The target is a bacterial winged helix-turn-helix transcriptional regulator.

Target sequence: MLDEQEINRLAETFKVLGDPTRIKILSALATEELCVCDLAAALELSVSAVSHQLRVLKGARLVKYRREGKNIFYSLDDEHVISLFRLALEHVRHN

Starting antibody Fv, numbered sequentially along each chain: VH: EVQLVQSGAEVKKPGSSVKVSCKASGGSSLFVTISWVRQAPGQGLEWMGGITLLLDKANYAQKFQGRVTITADESTSTAYMELSSLRSEDTAVYYCARKEQSLGNVIIWGQGTLVTVSS VL: NFMLTQPHSVSESPGKTVTISCTRSSGSISIFNLYWYQQRPGSAPTTVIYRGTNRPSGVPDRFSGSIDSSSNSASLTISGLKTEDEADYYCQSLDVRLGIDVFGGGTKLTVL

Predicted structure:
């Protein structure tokens, strides 16, 4: 049996993933690093709305960012997030 | 050092298919988008399509939809582009291009593959 | 979806400066997904600018990229022109929503 802390953290991760807007953001970041402006344009949302979603995703360690001069680029956090997204996608496609 | 090495030149008859390979050496990343771009003699660069490996999803230019299939084999670090129902207008140099994460997402180009379609 | 328009050709003398434009037809041009490629005759393209202003290793600092929001365009500037800079130059951007690459028509640079 997983301990209670692990159960709660895993449940929180899936709760954060259970949002279509956040899935759209993760799908866009699967293609390349993107700034908030590019994500806002792609999703047809305001910059503030996308920034909020990125904060939620970052809090769940699903995305990370880096600074390059004045610009901030977002990407998927690590190889585990990538693998999780890929396996979930494969599951959905098989039914 | 990252290099993309493509399969050799091919001569094809109209109506047949061609499958061009693109093998990456060096660099390793699941964040790989591989694009296929062709150039007819004396013409500019024309995007045909690409594949995002993480999504296992290919996107195609409308012009090539239905005739082109782009796939990848991660175990061999090789991408493929297959173009069917070849016509003389398909005579071109076919390039692969890969976004290389270890170089800050610089686009790395393969050497090109000449495909000649003639009777 | 959107188009990238480049002049068909430009020419300039050795030692001078040339600027090649790349204008986006709809939506705002983005520095974050804008690329410039050089293609010498008989050779594969090579990247000279990535993400709008960055030079890959080995590309001389006389090559620079910029964005002009008011004209919705990007520019490749080559100073101190050398005869070896004679090539075709392409801009390219990603349509993030559609997941497609859009290429400009290319510009032939002649060094007189």
């Amino acid at each position: 049996m997983l301990d209670e802390q692990e159960i709660n953290r895993l449940a929180e991760t899936f709760k954060v993933l259970g949002d279509p807007t956040r899935i759209k953001i993760l799908s866009a970041l699967a293609t390349e690093e993107l700034c908030v402006c590019d994500l806002a344009a792609a999703l047809e949302l305001s910059v503030s709305a996308v920034s909020h979603q990125l904060r939620v995703l970052k809090g769940a360690r699903l995305v990370k960012y880096r600074r390059e001069g004045k610009n901030i680029f977002y990407s998927l956090d690590d190889e585990h997030v990538i693998s999780l997204f890929r396996l979930a996608l494969e599951h959905v496609r098989h039914n | 050092e990252v290099q993309l090495v493509q399969s050799g030149a091919e001569v094809k008859k109209p109506g047949s298919s061609v499958k061009v390979s693109c093998k990456a050496s060096g660099g390793s990343s699941l964040f790989v988008t591989i694009s296929w771009v062709r150039q007819a003699p004396g013409q500019g660069l024309e995007w045909m399509g690409g594949i995002t490996l993480l999504l296992d999803k290919a996107n195609y230019a409308q012009k090539f939809q239905g005739r082109v299939t782009i796939t990848a084999d991660e175990s061999t670090s090789t991408a493929y582009m297959e173009l069917s129902s070849l016509r003389s207008e398909d005579t071109a140099v076919y390039y692969c291009a890969r976004k290389e994460q270890s170089l800050g997402n610089v686009i790395i180009w393969g050497q090109g593959t000449l495909v000649t379609v003639s009777s | 979806n959107f188009m990238l328009t480049q002049p068909h050709s430009v020419s300039e003398s050795p030692g001078k400066t040339v600027t090649i434009s790349c204008t986006r037809s709809s939506g705002s041009i983005s520095i974050f997904n804008l690329y410039w490629y050089q293609q010498r005759p008989g050779s594969a393209p090579t990247t000279v600018i990535y993400r709008g202003t960055n030079r890959p290793s080995g590309v001389p600092d006389r090559f620079s990229g910029s964005i002009d929001s008011s004209s919705n365009s990007a520019s490749l500037t080559i100073s101190g022109l050398k005869t070896e800079d004679e090539a075709d130059y392409y801009c390219q951007s990603l349509d993030v929503r559609l997941g497609i690459d859009v290429f400009g028509g290319g510009t032939k640079l002649t060094v007189l």

All structures and outcomes here are computed predictions, and none has been checked by experiment.

## Variant 1

With glycine in place of VL Phe32, the target was predicted to be held more tightly, and this variant became the current lead. The ring had rested against target Cys35, Asn71 and Phe73, whereas glycine only grazed Asp38 and Phe73. Gaining by giving up contact suggests that the ring was crowded, or that the loop benefited from glycine's flexibility.

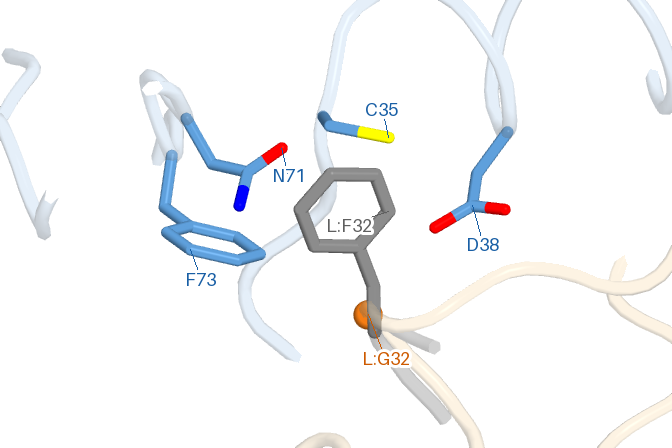
Glycine (orange) in place of VL Phe32 (gray), with target Cys35, Asp38, Asn71 and Phe73 (blue). Only one of the repeated predictions is pictured each time, with dashes for its possible hydrogen bonds; the discussion ignores those that don't recur across predictions.

## Variant 2

All told, the variant with leucine in place of VL Gly32 and phenylalanine in place of VL Leu94 was predicted to bind more weakly. Leucine restored the packing on target Cys35, Asn71 and Phe73. VL position 94 shifted from target Glu32 to Thr31, and VL Tyr35 lost its hydrogen bond to that glutamate. Either swap could have been responsible.

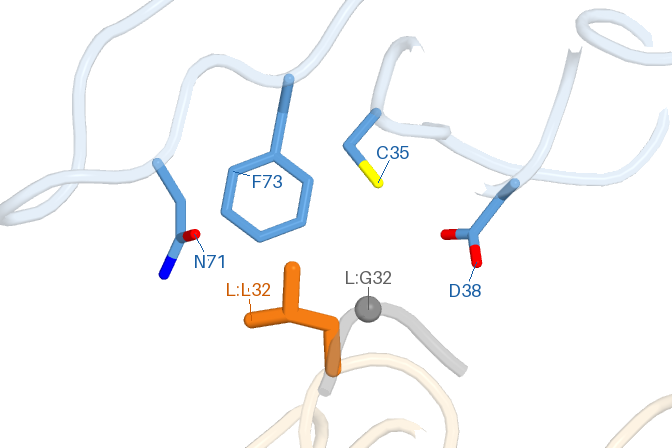
Leucine in place of VL Gly32, with target Cys35, Asp38, Asn71 and Phe73.

## Variant 3

Arginine in place of VL Leu94 brought essentially no predicted change from the current lead and was not kept. It still packed on target Glu32 and added a salt bridge, but that glutamate lost its packing with VH Lys99 and its hydrogen bond with VL Tyr35. The gains and losses may have cancelled.

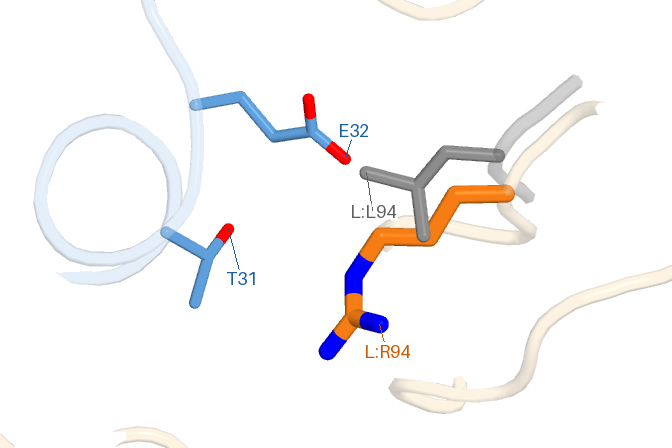
Arginine in place of VL Leu94, with target Thr31 and Glu32.

## Variant 4

With serine in place of VL Ile31, the modelled hold on the target weakened. Isoleucine had only brushed target Asn71, while serine hydrogen-bonded to it. Such a bond may gain little when both partners must give up water to form it.

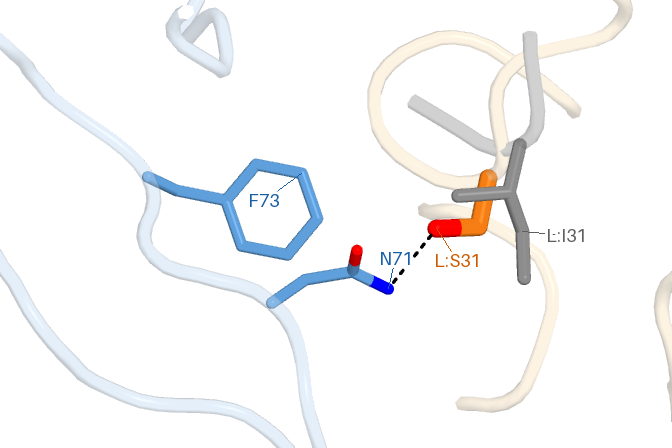
Serine in place of VL Ile31, with target Asn71 and Phe73.

## Variant 5

Overall, the variant with phenylalanine in place of VH Leu54 was computed to bind more weakly. The ring kept leucine's contacts with target Ala30, Ile82 and Arg86 and also reached Leu76 and Phe85. This largely hydrophobic patch may accommodate a branched side chain more comfortably than a rigid ring.

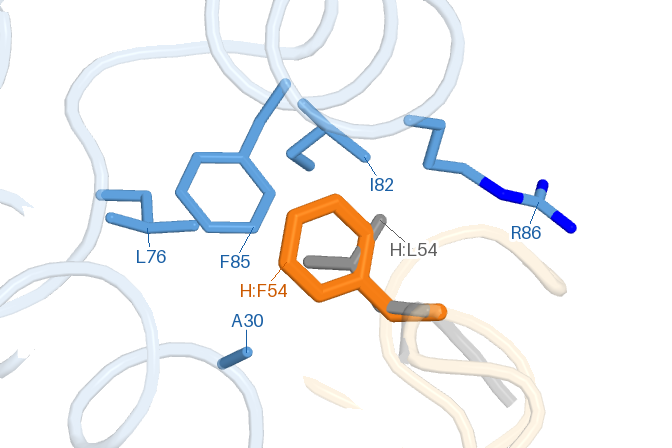
Phenylalanine in place of VH Leu54, with target Ala30, Leu76, Ile82, Phe85 and Arg86.

## Variant 6

Aspartate in place of VH Asn105, with arginine in place of VL Asn33, was a predicted regression from the current lead. Arginine turned slight contact into packing on target Leu34 and a salt bridge with Asp38. Aspartate, however, replaced a hydrogen bond to the backbone of target Glu33 with a negative charge near that residue, and repulsion may have outweighed the new bridge.

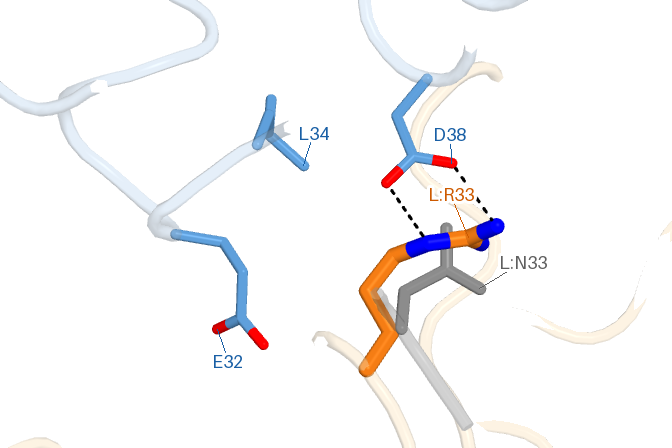
Arginine in place of VL Asn33, with target Glu32, Leu34 and Asp38.

## Variant 7

With asparagine in place of VH Gly104 and tyrosine in place of VL Asn33, the target was expected to be held more weakly. Tyrosine lay against target Glu32 and Leu34 and hydrogen-bonded to Asp38. The new asparagine found no steady partner, where glycine had skimmed target Glu33 and Arg66, and VL Arg51 left target Phe73. Added bulk in either loop may have been costly.

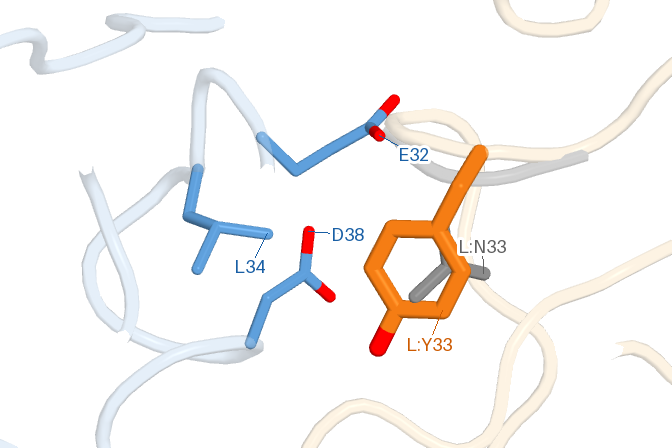
Tyrosine in place of VL Asn33, with target Glu32, Leu34 and Asp38.

## Variant 8

All told, the variant with valine in place of VH Leu55 and phenylalanine in place of VL Val96 was predicted to bind far more weakly. The leucine had covered target Ala30 and Phe85, and the original valine had met target Leu34 and Ala42. The antibody could no longer be placed reliably, so no new contacts could explain the loss.

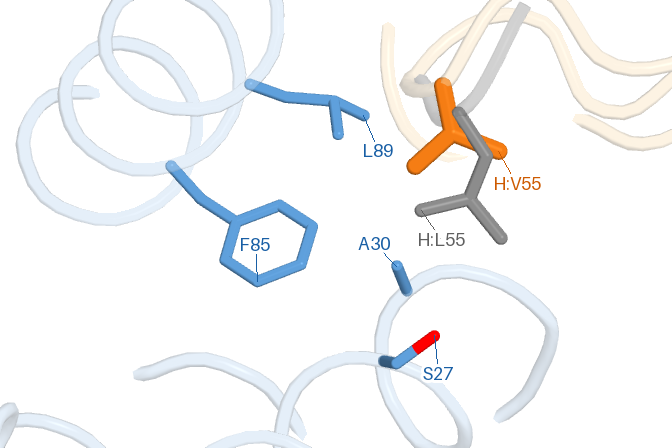
Valine in place of VH Leu55, with target Ser27, Ala30, Phe85 and Leu89.

## Variant 9

Glutamine in place of VH Leu55 was a computed step back from the current lead. It kept the backbone hydrogen bond to target Arg93 but traded packing on Ala30 and Phe85 for hydrogen bonding to Ser27. Polar contacts apparently could not replace the burial of that hydrophobic surface.

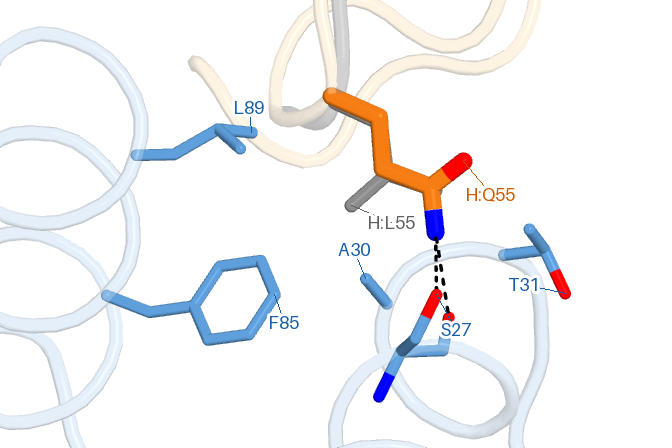
Glutamine in place of VH Leu55, with target Ser27, Ala30 and Phe85.

## Variant 10

With tyrosine in place of both VH Leu54 and VL Val96, the predicted grip on the target loosened. The VH tyrosine lost leucine's contact with target Ala30, and the VL tyrosine lost valine's with target Ala42. Large rings may sit poorly against these alanines, though neither swap was tested alone.

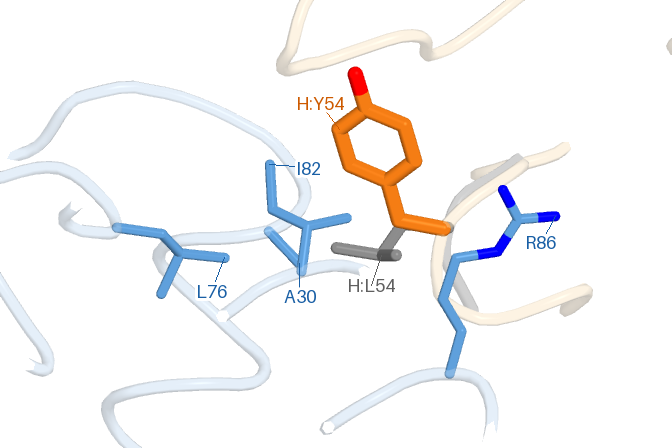
Tyrosine in place of VH Leu54, with target Ala30, Leu76, Ile82 and Arg86.

## Variant 11

The variant with aspartate in place of VH Leu54 was modelled as binding more weakly. It retained target Ile82 but lost the packing on Ala30 and Arg86, and formed no salt bridge with that arginine. A short, charged side chain probably covered this patch poorly.

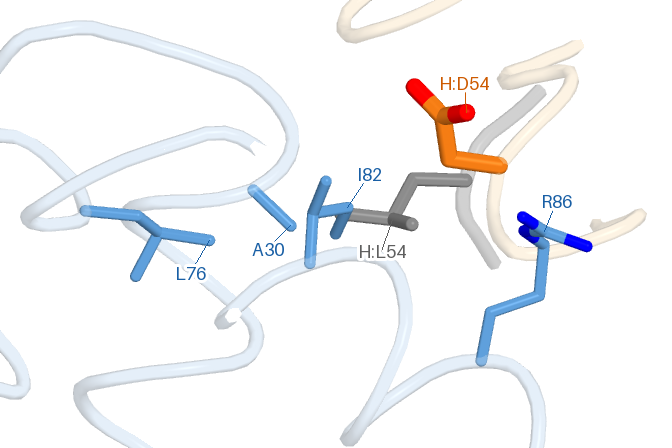
Aspartate in place of VH Leu54, with target Ala30, Leu76, Ile82 and Arg86.

## Variant 12

Arginine in place of VH Thr52, with phenylalanine in place of VL Arg97, was a large predicted regression from the current lead. The threonine had sat against target Thr31, and the original arginine against target Ala42. No trustworthy arrangement of the complex emerged, leaving the cause unresolved.

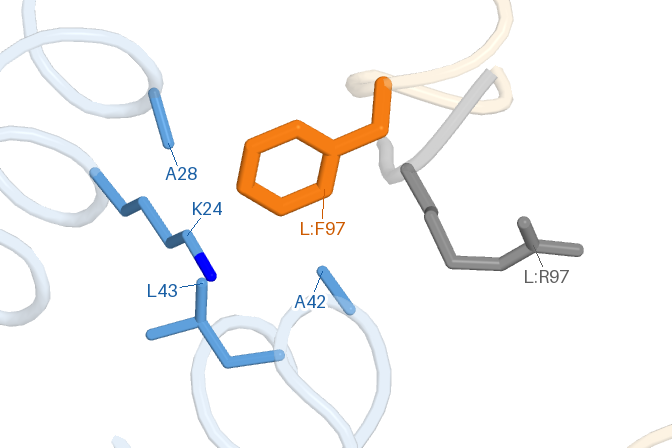
Phenylalanine in place of VL Arg97, with target Lys24, Ala28, Ala42 and Leu43.

## Variant 13

With methionine in place of VL Ile31, the target was predicted to be held more weakly. Both side chains made only glancing contact with target Asn71. Elsewhere, VL Arg51 lost target Phe73 while VH Leu54 gained target Phe85, so the contacts offered no clear explanation.

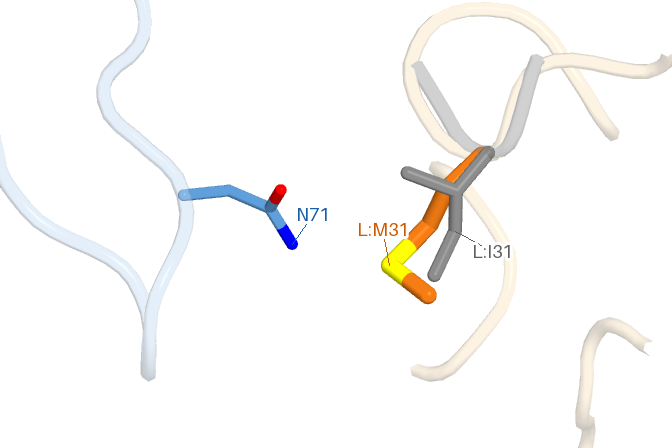
Methionine in place of VL Ile31, with target Asn71.

## Variant 14

All told, the variant with leucine in place of VL Asn33 and arginine in place of VL Leu94 was predicted to bind more strongly, and both swaps entered the current lead. Leucine packed on target Asp38, which asparagine had scarcely reached, while arginine exchanged packing on target Glu32 for a salt bridge. Because the arginine swap had been neutral by itself, the gain probably came from the new leucine or from their pairing.

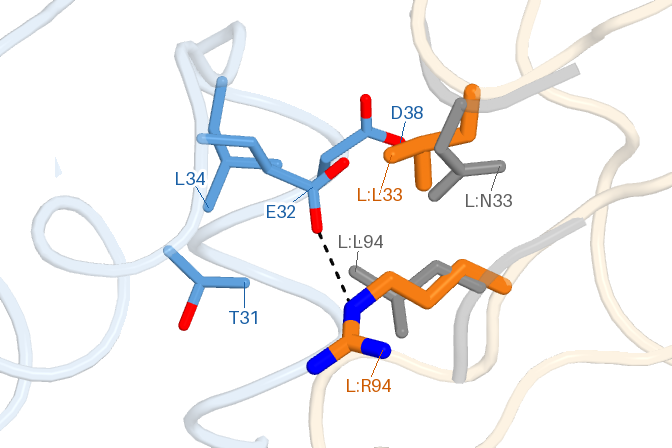
Leucine in place of VL Asn33 and arginine in place of VL Leu94, with target Thr31, Glu32, Leu34 and Asp38.

## Variant 15

Leucine in place of VH Phe31 was a predicted improvement on the current lead and was carried forward. The ring had packed on target Ile82, whereas leucine engaged Ala30 as well. VH Leu54 also gained target Phe85, and VH Gln101 gained target Glu33, suggesting that the smaller side chain let the VH loops settle more snugly.

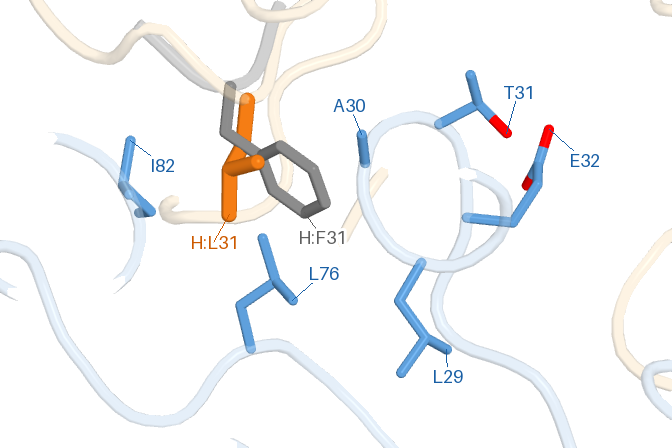
Leucine in place of VH Phe31, with target Ala30, Thr31, Leu76 and Ile82.

## Variant 16

With tyrosine in place of VH Leu54 and alanine in place of VH Leu55, the target was expected to be held far more weakly. Tyrosine reached target Ser27 and Leu89 but gave up Arg86. Alanine kept the backbone hydrogen bond to target Arg93 but no longer covered Ala30 and Phe85. The ring apparently could not stand in for the paired leucines.

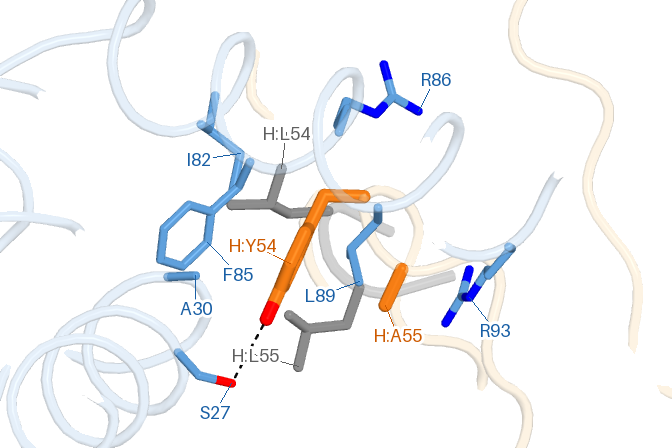
Tyrosine and alanine in place of VH Leu54 and Leu55, with target Ser27, Ala30, Phe85, Arg86 and Leu89.

## Variant 17

The variant with aspartate in place of VL Leu33 was computed to bind far more weakly. In the current lead, this leucine now lay against target Glu32 and Leu34. Aspartate lost the latter contact and put a negative charge beside the glutamate. Repulsion probably outweighed the new backbone hydrogen bonds from VL Ile31 and Gly32 to target Asp38.

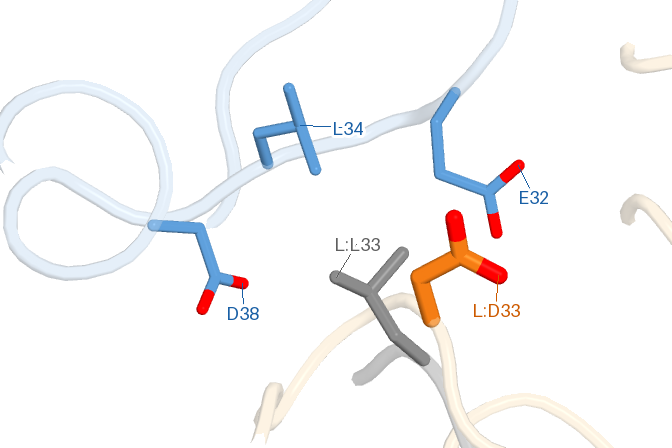
Aspartate in place of VL Leu33, with target Glu32, Leu34 and Asp38.

## What the predictions favor

Variant 15 was the best design, predicted to bind far better than the start. It carried glycine in place of VL Phe32, leucine in place of VL Asn33, arginine in place of VL Leu94 and leucine in place of VH Phe31.

Final sequence: VH: EVQLVQSGAEVKKPGSSVKVSCKASGGSSLLVTISWVRQAPGQGLEWMGGITLLLDKANYAQKFQGRVTITADESTSTAYMELSSLRSEDTAVYYCARKEQSLGNVIIWGQGTLVTVSS VL: NFMLTQPHSVSESPGKTVTISCTRSSGSISIGLLYWYQQRPGSAPTTVIYRGTNRPSGVPDRFSGSIDSSSNSASLTISGLKTEDEADYYCQSRDVRLGIDVFGGGTKLTVL

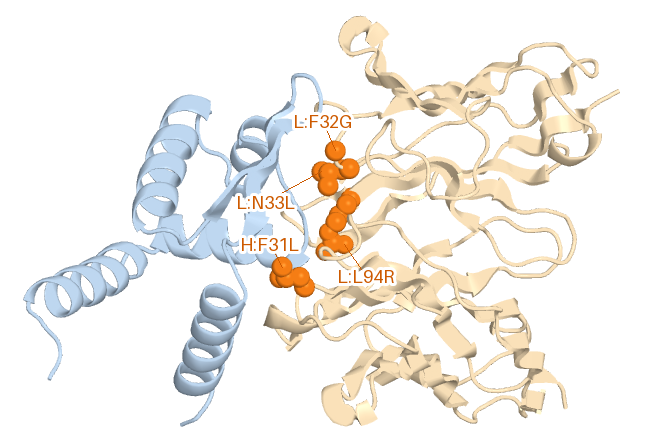
The final complex, with the target pale blue, the binder pale orange and side chains that differ from the start as orange spheres.

The predictions favor leucines at VH positions 31, 54 and 55, covering the helical patch of target Ala30, Ile82 and Phe85. Around them, the VH backbone hydrogen-bonds to target Arg86 and Arg93, and VH Glu74 pairs with target Arg86. In VL, they favor isoleucine at 31, glycine at 32, and leucine at 33 together with arginine at 94, which joins VH Lys99 in salt bridges to target Glu32. Compact VL Val96 appears to suit target Leu34 and Ala42, though it was never swapped alone.

They disfavor aromatic, polar or shortened replacements for those VH leucines, bulk at VL position 32, and acidic side chains near target Glu32 and Glu33. Extra contacts often accompanied weaker predicted binding, so fit and charge appear to be the better guides.